Fitting a helical minibinder to a VapC45 PIN-like domain

A protein surface that mixes exposed aromatic rings, small nonpolar side chains and charged groups poses a chemical problem: a binder must cover the greasy parts closely while leaving the charges with water or a partner. The site considered here, on the VapC45 PIN-like domain-containing protein from Corynebacterium, is such a surface. All structures and binding outcomes below come from computation, and none is a measurement.

Target sequence: MRFFLDECLNHKMDDTLRAWLKKDEFLRSGPNIPFGLDDVSLIKRLEQLDVDVMITSDIKQMRSPDRTLERDQYRKSNIHWVGVPQSYVKGKARPFVQAANLFSVIHHVKAQIEQAQMPIAIELKPGIKYSGAPIADTFPI

Starting binder, 81 residues: STADDYAVLDEIDADDALDQDDDTSFEGIADRFRRRFVRATLRADRRFTRKYSDFDKINDAAWRVLKAIVRKLSRKHGLDN

The two are predicted to dock like this:
């Protein structure tokens, strides 16, 4: 499965994922995709690179009423979406906690995407908490 | 000397008393991995916030420890593909 980690995510996440999940691919901005593209152009570029999944902290992309063109493009391009909320401690972003959230559920995320019949959005719950509650909101894009 | 990766976080294996769950389904394996991973990362996070006040300087140590947790638990649960 080919993932793209959005430029807003700490790039040390992709180092860990590559060493761990060797049968998957993890792309980022820089080598393959210029920085600073608008989101619709970025999604079209991801399609050209055969990306299956966008991973981003831009949760509003799936929720905001003014992002419909981006959602339309995910559907047209057959790209799934994974939202990893920012995690904060004492008002400061903690990339460690955000990364741990994603890593804790990455196998559940992959399984949902493999079973999907259409592009889906998987929005993780914020933080890392031991709980029996649902770990994500999953819905059709 | 860095933290000894916090002894692979106080030897994640110290919680092996919960190893009696023999649910071999993918969901069962993934849930056990998630539960132990969450516990280990919360213990690591408490150690970073207790020992260091400078969040920028913790960052490299935090990433090294997170990588160690991932390796240890993914190998233990057969999720290291």
């Amino acid at each position: 499965m080919r993932f793209f980690l959005d430029e807003c995510l700490n790039h040390k996440m992709d180092d860990t994922l590559r060493a761990w999940l060797k049968k998957d691919e993890f792309l980022r901005s820089g080598p393959n995709i210029p920085f600073g593209l608008d989101d619709v152009s970025l999604i079209k570029r991801l399609e050209q690179l055969d990306v299956d999944v966008m991973i981003t902290s831009d949760i509003k992309q799936m929720r905001s009423p003014d992002r419909t063109l981006e959602r339309d493009q995910y559907r047209k391009s057959n790209i799934h979406w994974v939202g990893v909320p920012q995690s904060y401690v004492k008002g400061k972003a903690r990339p460690f906690v955000q990364a741990a959230n994603l890593f804790s559920v990455i196998h559940h995320v992959k399984a949902q995407i493999e079973q999907a019949q259409m592009p889906i959005a998987i929005e993780l719950k914020p933080g890392i908490k031991y709980s029996g509650a649902p770990i994500a909101d999953t819905f059709p894009i | 000397s860095t933290a000894d990766d916090y002894a692979v976080l106080d030897e994640i294996d110290a919680d092996d008393a919960l190893d009696q769950d023999d649910d071999t389904s993918f969901e069962g394996i993934a849930d056990r991995f998630r539960r132990r991973f969450v516990r280990a990362t919360l213990r690591a996070d408490r150690r970073f916030t207790r020992k260091y006040s400078d969040f920028d300087k913790i960052n490299d140590a935090a990433w090294r420890v997170l990588k160690a947790i991932v390796r240890k638990l993914s190998r233990k649960h057969g999720l290291d593909n």

The target's P95, F96, A99, A100, F103, S104 and H107 form a helical strip, with W20 alongside. The binder lays its second helix along this strip through F26, F33, R34 and F37, and its third helix meets the site through A62, W63, L66 and V70. Binder D45 and D60 form salt bridges with target R94 and K12, respectively. Each step makes one or two substitutions in the binder and is compared with the best design so far.

Step 1 combines D31E and W63L, and computed binding is about unchanged, so neither is kept. In the third helix, the tryptophan spans the target's N10, K12, M13, P95 and A99, whereas leucine reaches only K12. In the second helix, the longer glutamate turns a faint contact with target H108 into a hydrogen bond. A gain may be offsetting a loss, but paired substitutions cannot establish that.

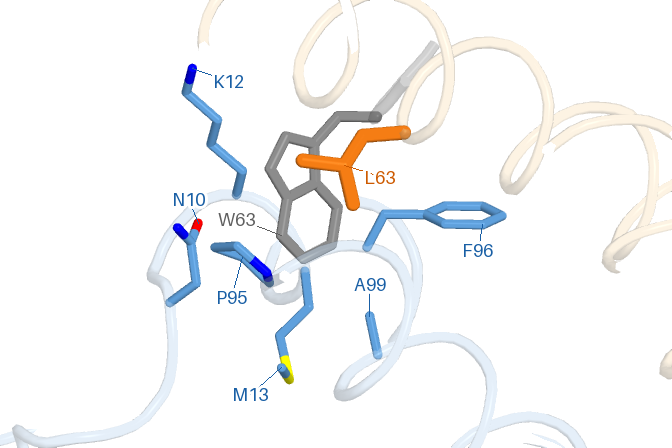
W63L, with the old side chain in gray, the new one in orange, and target N10, K12, M13, P95, F96 and A99 in blue. Each close-up shows one of several predicted models, with close polar atoms joined by dashes; the text goes by what most predictions agree on, which may be fewer bonds.

Step 2, I58F, gives a comparable predicted binder and is set aside. Neither side chain at this third-helix position holds a steady contact with the target, so the added ring apparently covers nothing useful.

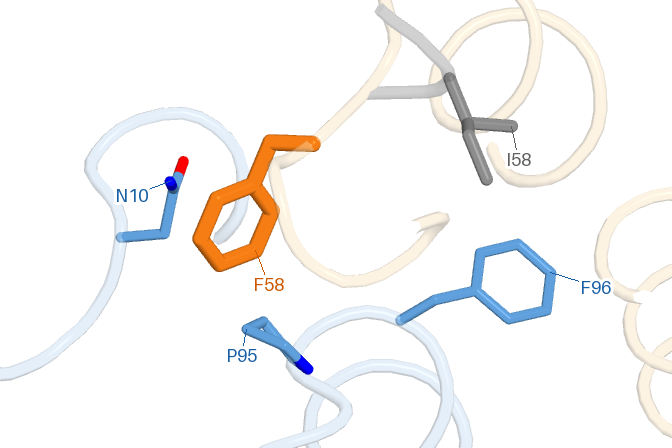
I58F near target N10, P95 and F96, with the old binder overlaid on the new pose.

Step 3, K67I, is computed to be neutral, and the starting design stays. The third-helix lysine only grazes the target's T16, while isoleucine rests against it. A nonpolar side chain suits threonine's methyl group, but this contact seems too minor to matter.

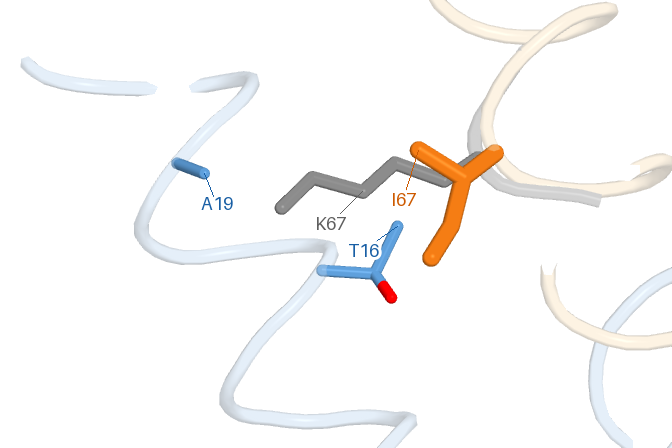
K67I beside target T16 and A19.

Step 4 pairs F55P with L66I, and computed binding goes up. Both lie in the third helix. Proline gives up the phenylalanine's contact with target K92. Isoleucine keeps the leucine's hold on target F96 and F103 but exchanges A100 for P95 and A99. Nearby, binder F37 gains target A99, A62 gains P95, and W63 shifts from A99 to F103, while binder T41 leaves A100.

Isoleucine branches closer to the backbone than leucine, and proline restricts the backbone itself, so either could reseat the helix. Both are carried forward in the new best design so far.

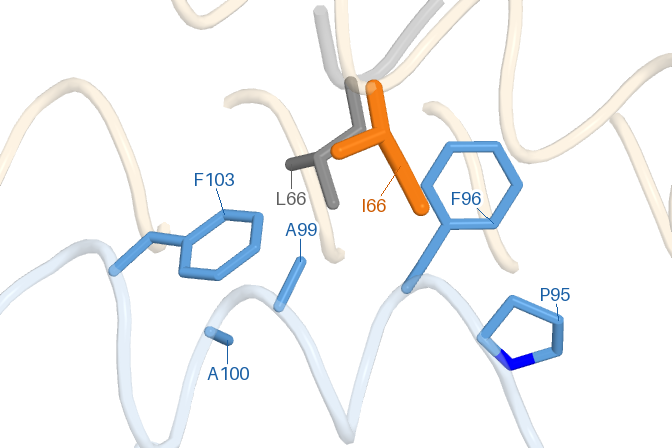
L66I among target P95, F96, A99, A100 and F103.

Step 5 brings in F26I and V70I, with no clear change in computed binding, and neither is retained. Position 26 loses its contact with target H107, while the extra carbon at position 70 lets it touch target F103 as well as W20. Binder S74 gains a hydrogen bond to W20, but the binder's tail loses hydrogen bonds to target W20, K22 and H107. These changes may roughly cancel.

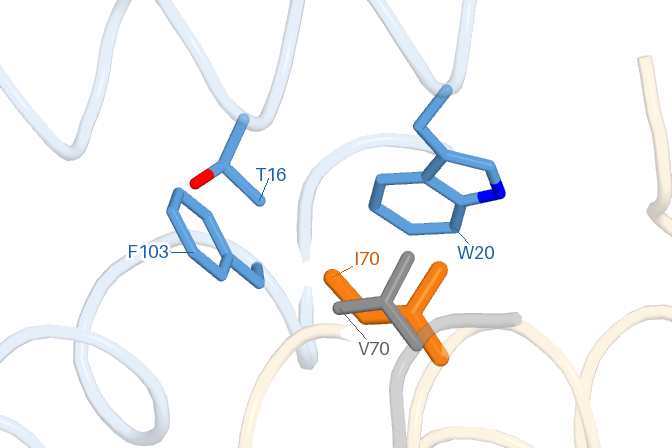
V70I with target T16, W20 and F103.

Step 6, F26T with T41K, yields a far poorer predicted binder and is discarded. Threonine at 26 no longer reaches target H107. Further along the second helix, T41 had been lying against target F96, and the lysine sits against A100 instead. Placing a charge on a nonpolar surface usually costs it some of its surrounding water. Since losing the H107 contact is tolerated in step 5, the lysine is a reasonable suspect, though it is not tested alone.

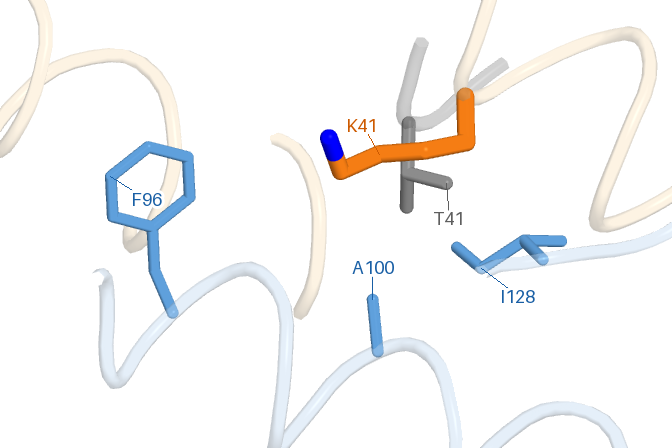
T41K with target F96, A100 and I128.

Step 7 makes F26L and I66L, a pair computed to be unfavorable, so F26 and I66 stay. Leucine at 26 has no steady hold on target H107. Restoring leucine at 66 trades target P95 and A99 back for A100, and binder F37 and A62 lose the contacts they gained in step 4. The result is consistent with a preference for isoleucine at 66, but the missing ring at 26 could also account for it.

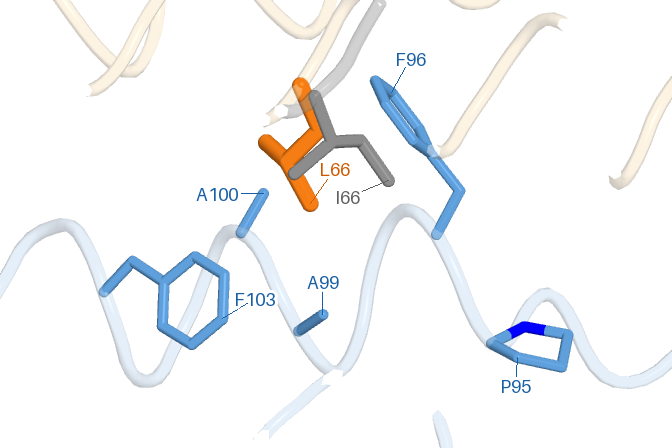
I66L among target P95, F96, A99, A100 and F103.

Step 8 introduces F33A and D80I, and computed binding goes down sharply. In the second helix, F33 lies against the target's W20 and S104, whereas alanine hardly reaches W20. Its neighbor R34 also loses target V105, H108 and I135. Position 80, in the tail, only skims the target with either side chain. A gap left by the phenyl ring is the likelier cause, although the tail substitution may contribute. Both are dropped.

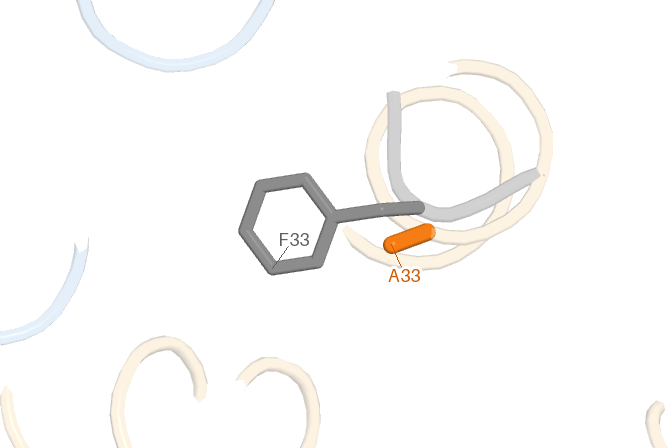
F33A, with the old binder overlaid on the new pose and no target residue near enough to draw.

Step 9, W63Q, makes a poorer predicted binder, and tryptophan stays. Its broad indole ring covers target N10, K12, M13, P95 and F103, bridging separate stretches of the target chain. Glutamine, smaller and polar, keeps only K12. Leucine shrinks the footprint similarly in step 1 without a net penalty, so contact area is probably not the whole explanation. Leucine's nonpolar character, the accompanying D31E or the different parent design could make the difference.

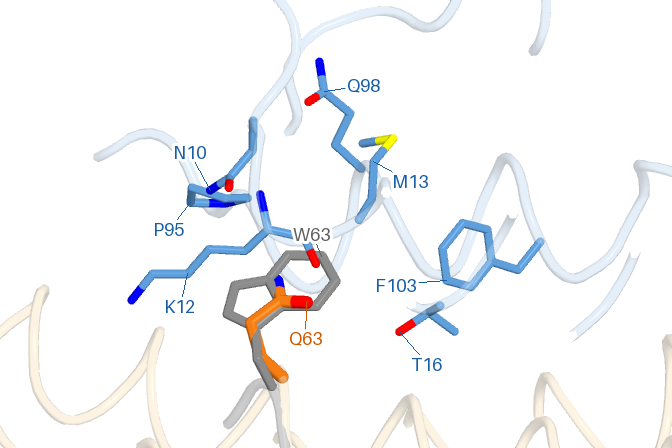
W63Q with target N10, K12, M13, T16, P95, Q98 and F103.

Step 10, F33L, is computed to be unfavorable and is not kept. Where phenylalanine sits firmly against target W20 and S104, leucine merely brushes W20 and H107, and the binder's tail loses hydrogen bonds to target W20 and K22. This step isolates position 33 and suggests that being hydrophobic is not enough there: the reach and flat face of the ring appear to matter.

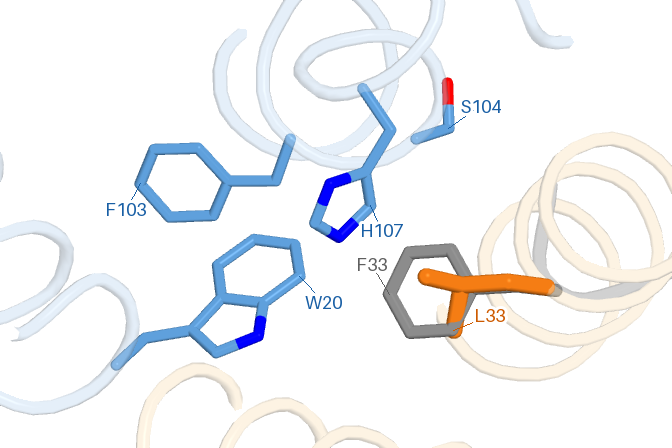
F33L beside target W20, F103, S104 and H107.

Step 11, A62L, produces a better predicted binder. The third-helix alanine touches target P95 and F96, while leucine concentrates on F96, plausibly covering more of its ring than a methyl group can. The second helix adjusts too. Binder F26 gains target A111, F33 moves from S104 to H107, and R34 leaves H108 and forms a hydrogen bond to the backbone of target K129. The benefit may therefore be partly indirect. L62 joins P55 and I66 in the best design so far.

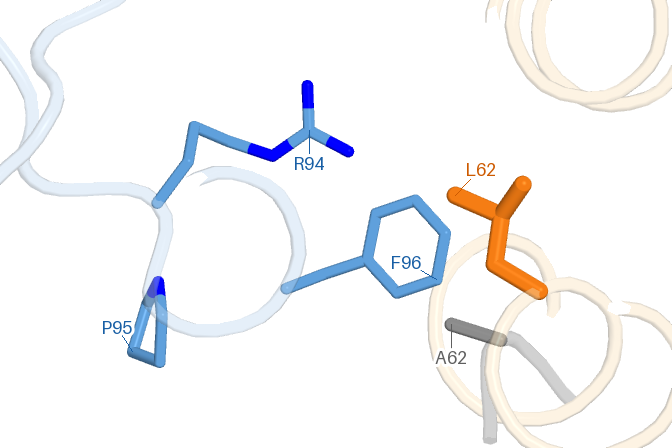
A62L next to target R94, P95 and F96.

In step 12, L79S, computed binding goes down, and leucine is retained. This tail residue leans on the target's H107, a contact that the short, polar serine cannot maintain. Binder R34 also loses its hydrogen bonds to the backbone of target K129 and S131, and binder R39 loses its bond to Y130. New hydrogen bonds to target H108 and A133 apparently do not compensate.

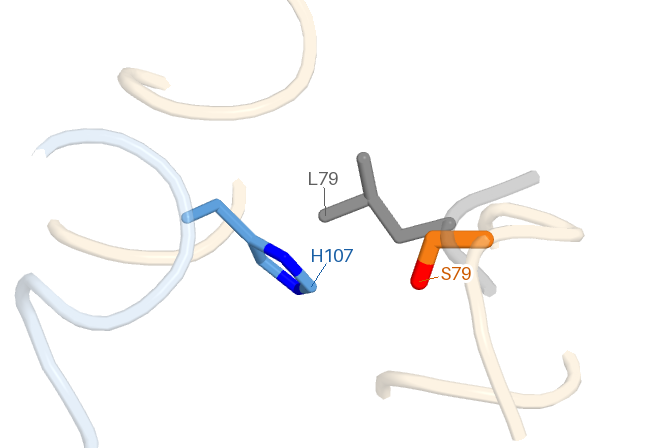
L79S with target H107.

Step 13, R35M, is computed to be unfavorable, so arginine stays. Methionine actually lies more closely against target Y130 than the second-helix arginine does, but binder R39 loses its hydrogen bond to that tyrosine. The lost bond, or the removal of a positive charge, may outweigh the added nonpolar contact.

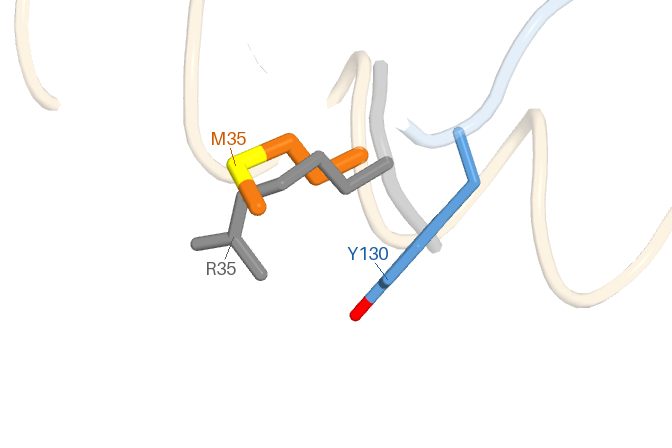
R35M beside target Y130.

Step 14 couples R39M with I66F and gives a poorer predicted binder, so both are left behind. Methionine still touches target Y130 but cannot replace arginine's hydrogen bond. Phenylalanine at 66 keeps target F96, A100 and F103, the isoleucine's partners at this stage, and extends to T16. Meanwhile binder F33 loses target H107 and binder V38 loses I128. The larger ring may wedge the surfaces apart, though its effect cannot be separated from that of the missing bond.

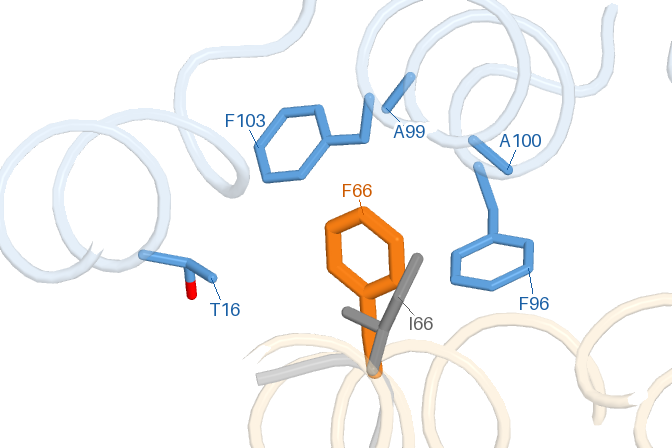
I66F among target T16, F96, A99, A100 and F103.

With step 15, L79N, computed binding goes down, and the substitution is rejected. Asparagine is close to leucine in size but polar, and it makes only glancing contact with target H107. Binder R34 and R39 lose the same hydrogen bonds as they do with serine. Together, the two variants suggest that a nonpolar side chain here helps seat the wider interface.

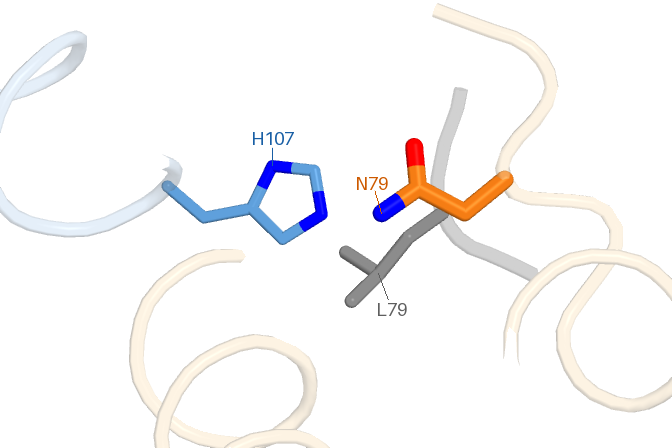
L79N with target H107.

Step 16, L62W with N81F, is computed to be strongly unfavorable, and neither is adopted. Tryptophan contacts target F96 just as leucine does, gaining no new partner for its bulk. At the binder's last residue, phenylalanine settles onto target W20, which asparagine only grazes. The contacts with target A111, H107 and the K129 backbone that appear in step 11 are lost. One or both rings may push the binder out of that arrangement, but the contacts do not readily explain so large a drop.

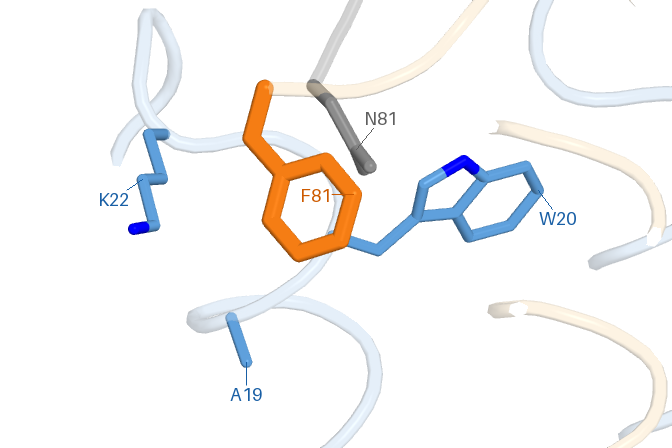
N81F near target A19, W20 and K22.

The best design overall is the one from step 11, carrying F55P, A62L and L66I. It is a far better predicted binder than the start, and its interface is modelled with confidence.

Final sequence: STADDYAVLDEIDADDALDQDDDTSFEGIADRFRRRFVRATLRADRRFTRKYSDPDKINDALWRVIKAIVRKLSRKHGLDN

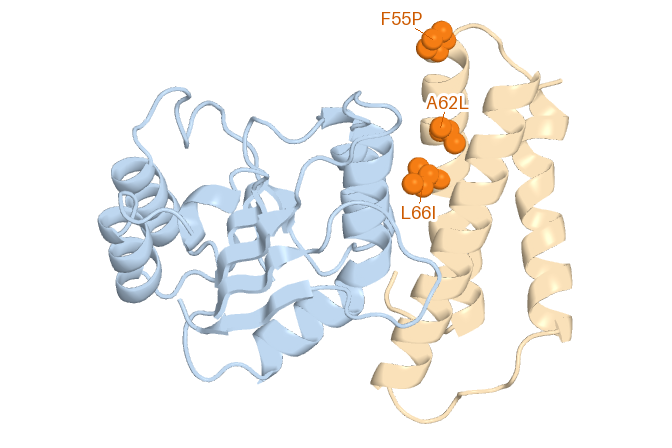
The whole final complex, with the target in pale blue, the binder in pale orange and the side chains that differ from the start as orange spheres.

On this target, the predictions favor a closely fitted nonpolar core. Medium-sized aliphatic side chains suit the area around target F96 and F103: leucine at binder position 62, and isoleucine at 66, whose benefit is seen together with proline at 55. Aromatic rings are favored at binder 33, against target W20, and at 63, across target K12, M13 and the helical strip. Binder F37 also lies in this core but is never varied. Target H107 is best served by leucine at binder 79, and of the residues tried at 26 only phenylalanine reaches it, though that ring's own contribution is not isolated.

Around the core, the favored design keeps R35 and a set of polar links: binder R34 to the backbone of target K129 and S131, R39 to Y130, D45 to R94 and D60 to K12. The predictions argue against shrinking F33, putting small polar residues at 63 or 79, or replacing R35 with methionine. Less directly, since the evidence comes from paired substitutions, they also discourage methionine at 39, lysine at 41 and bulky rings at 62, 66 or 81.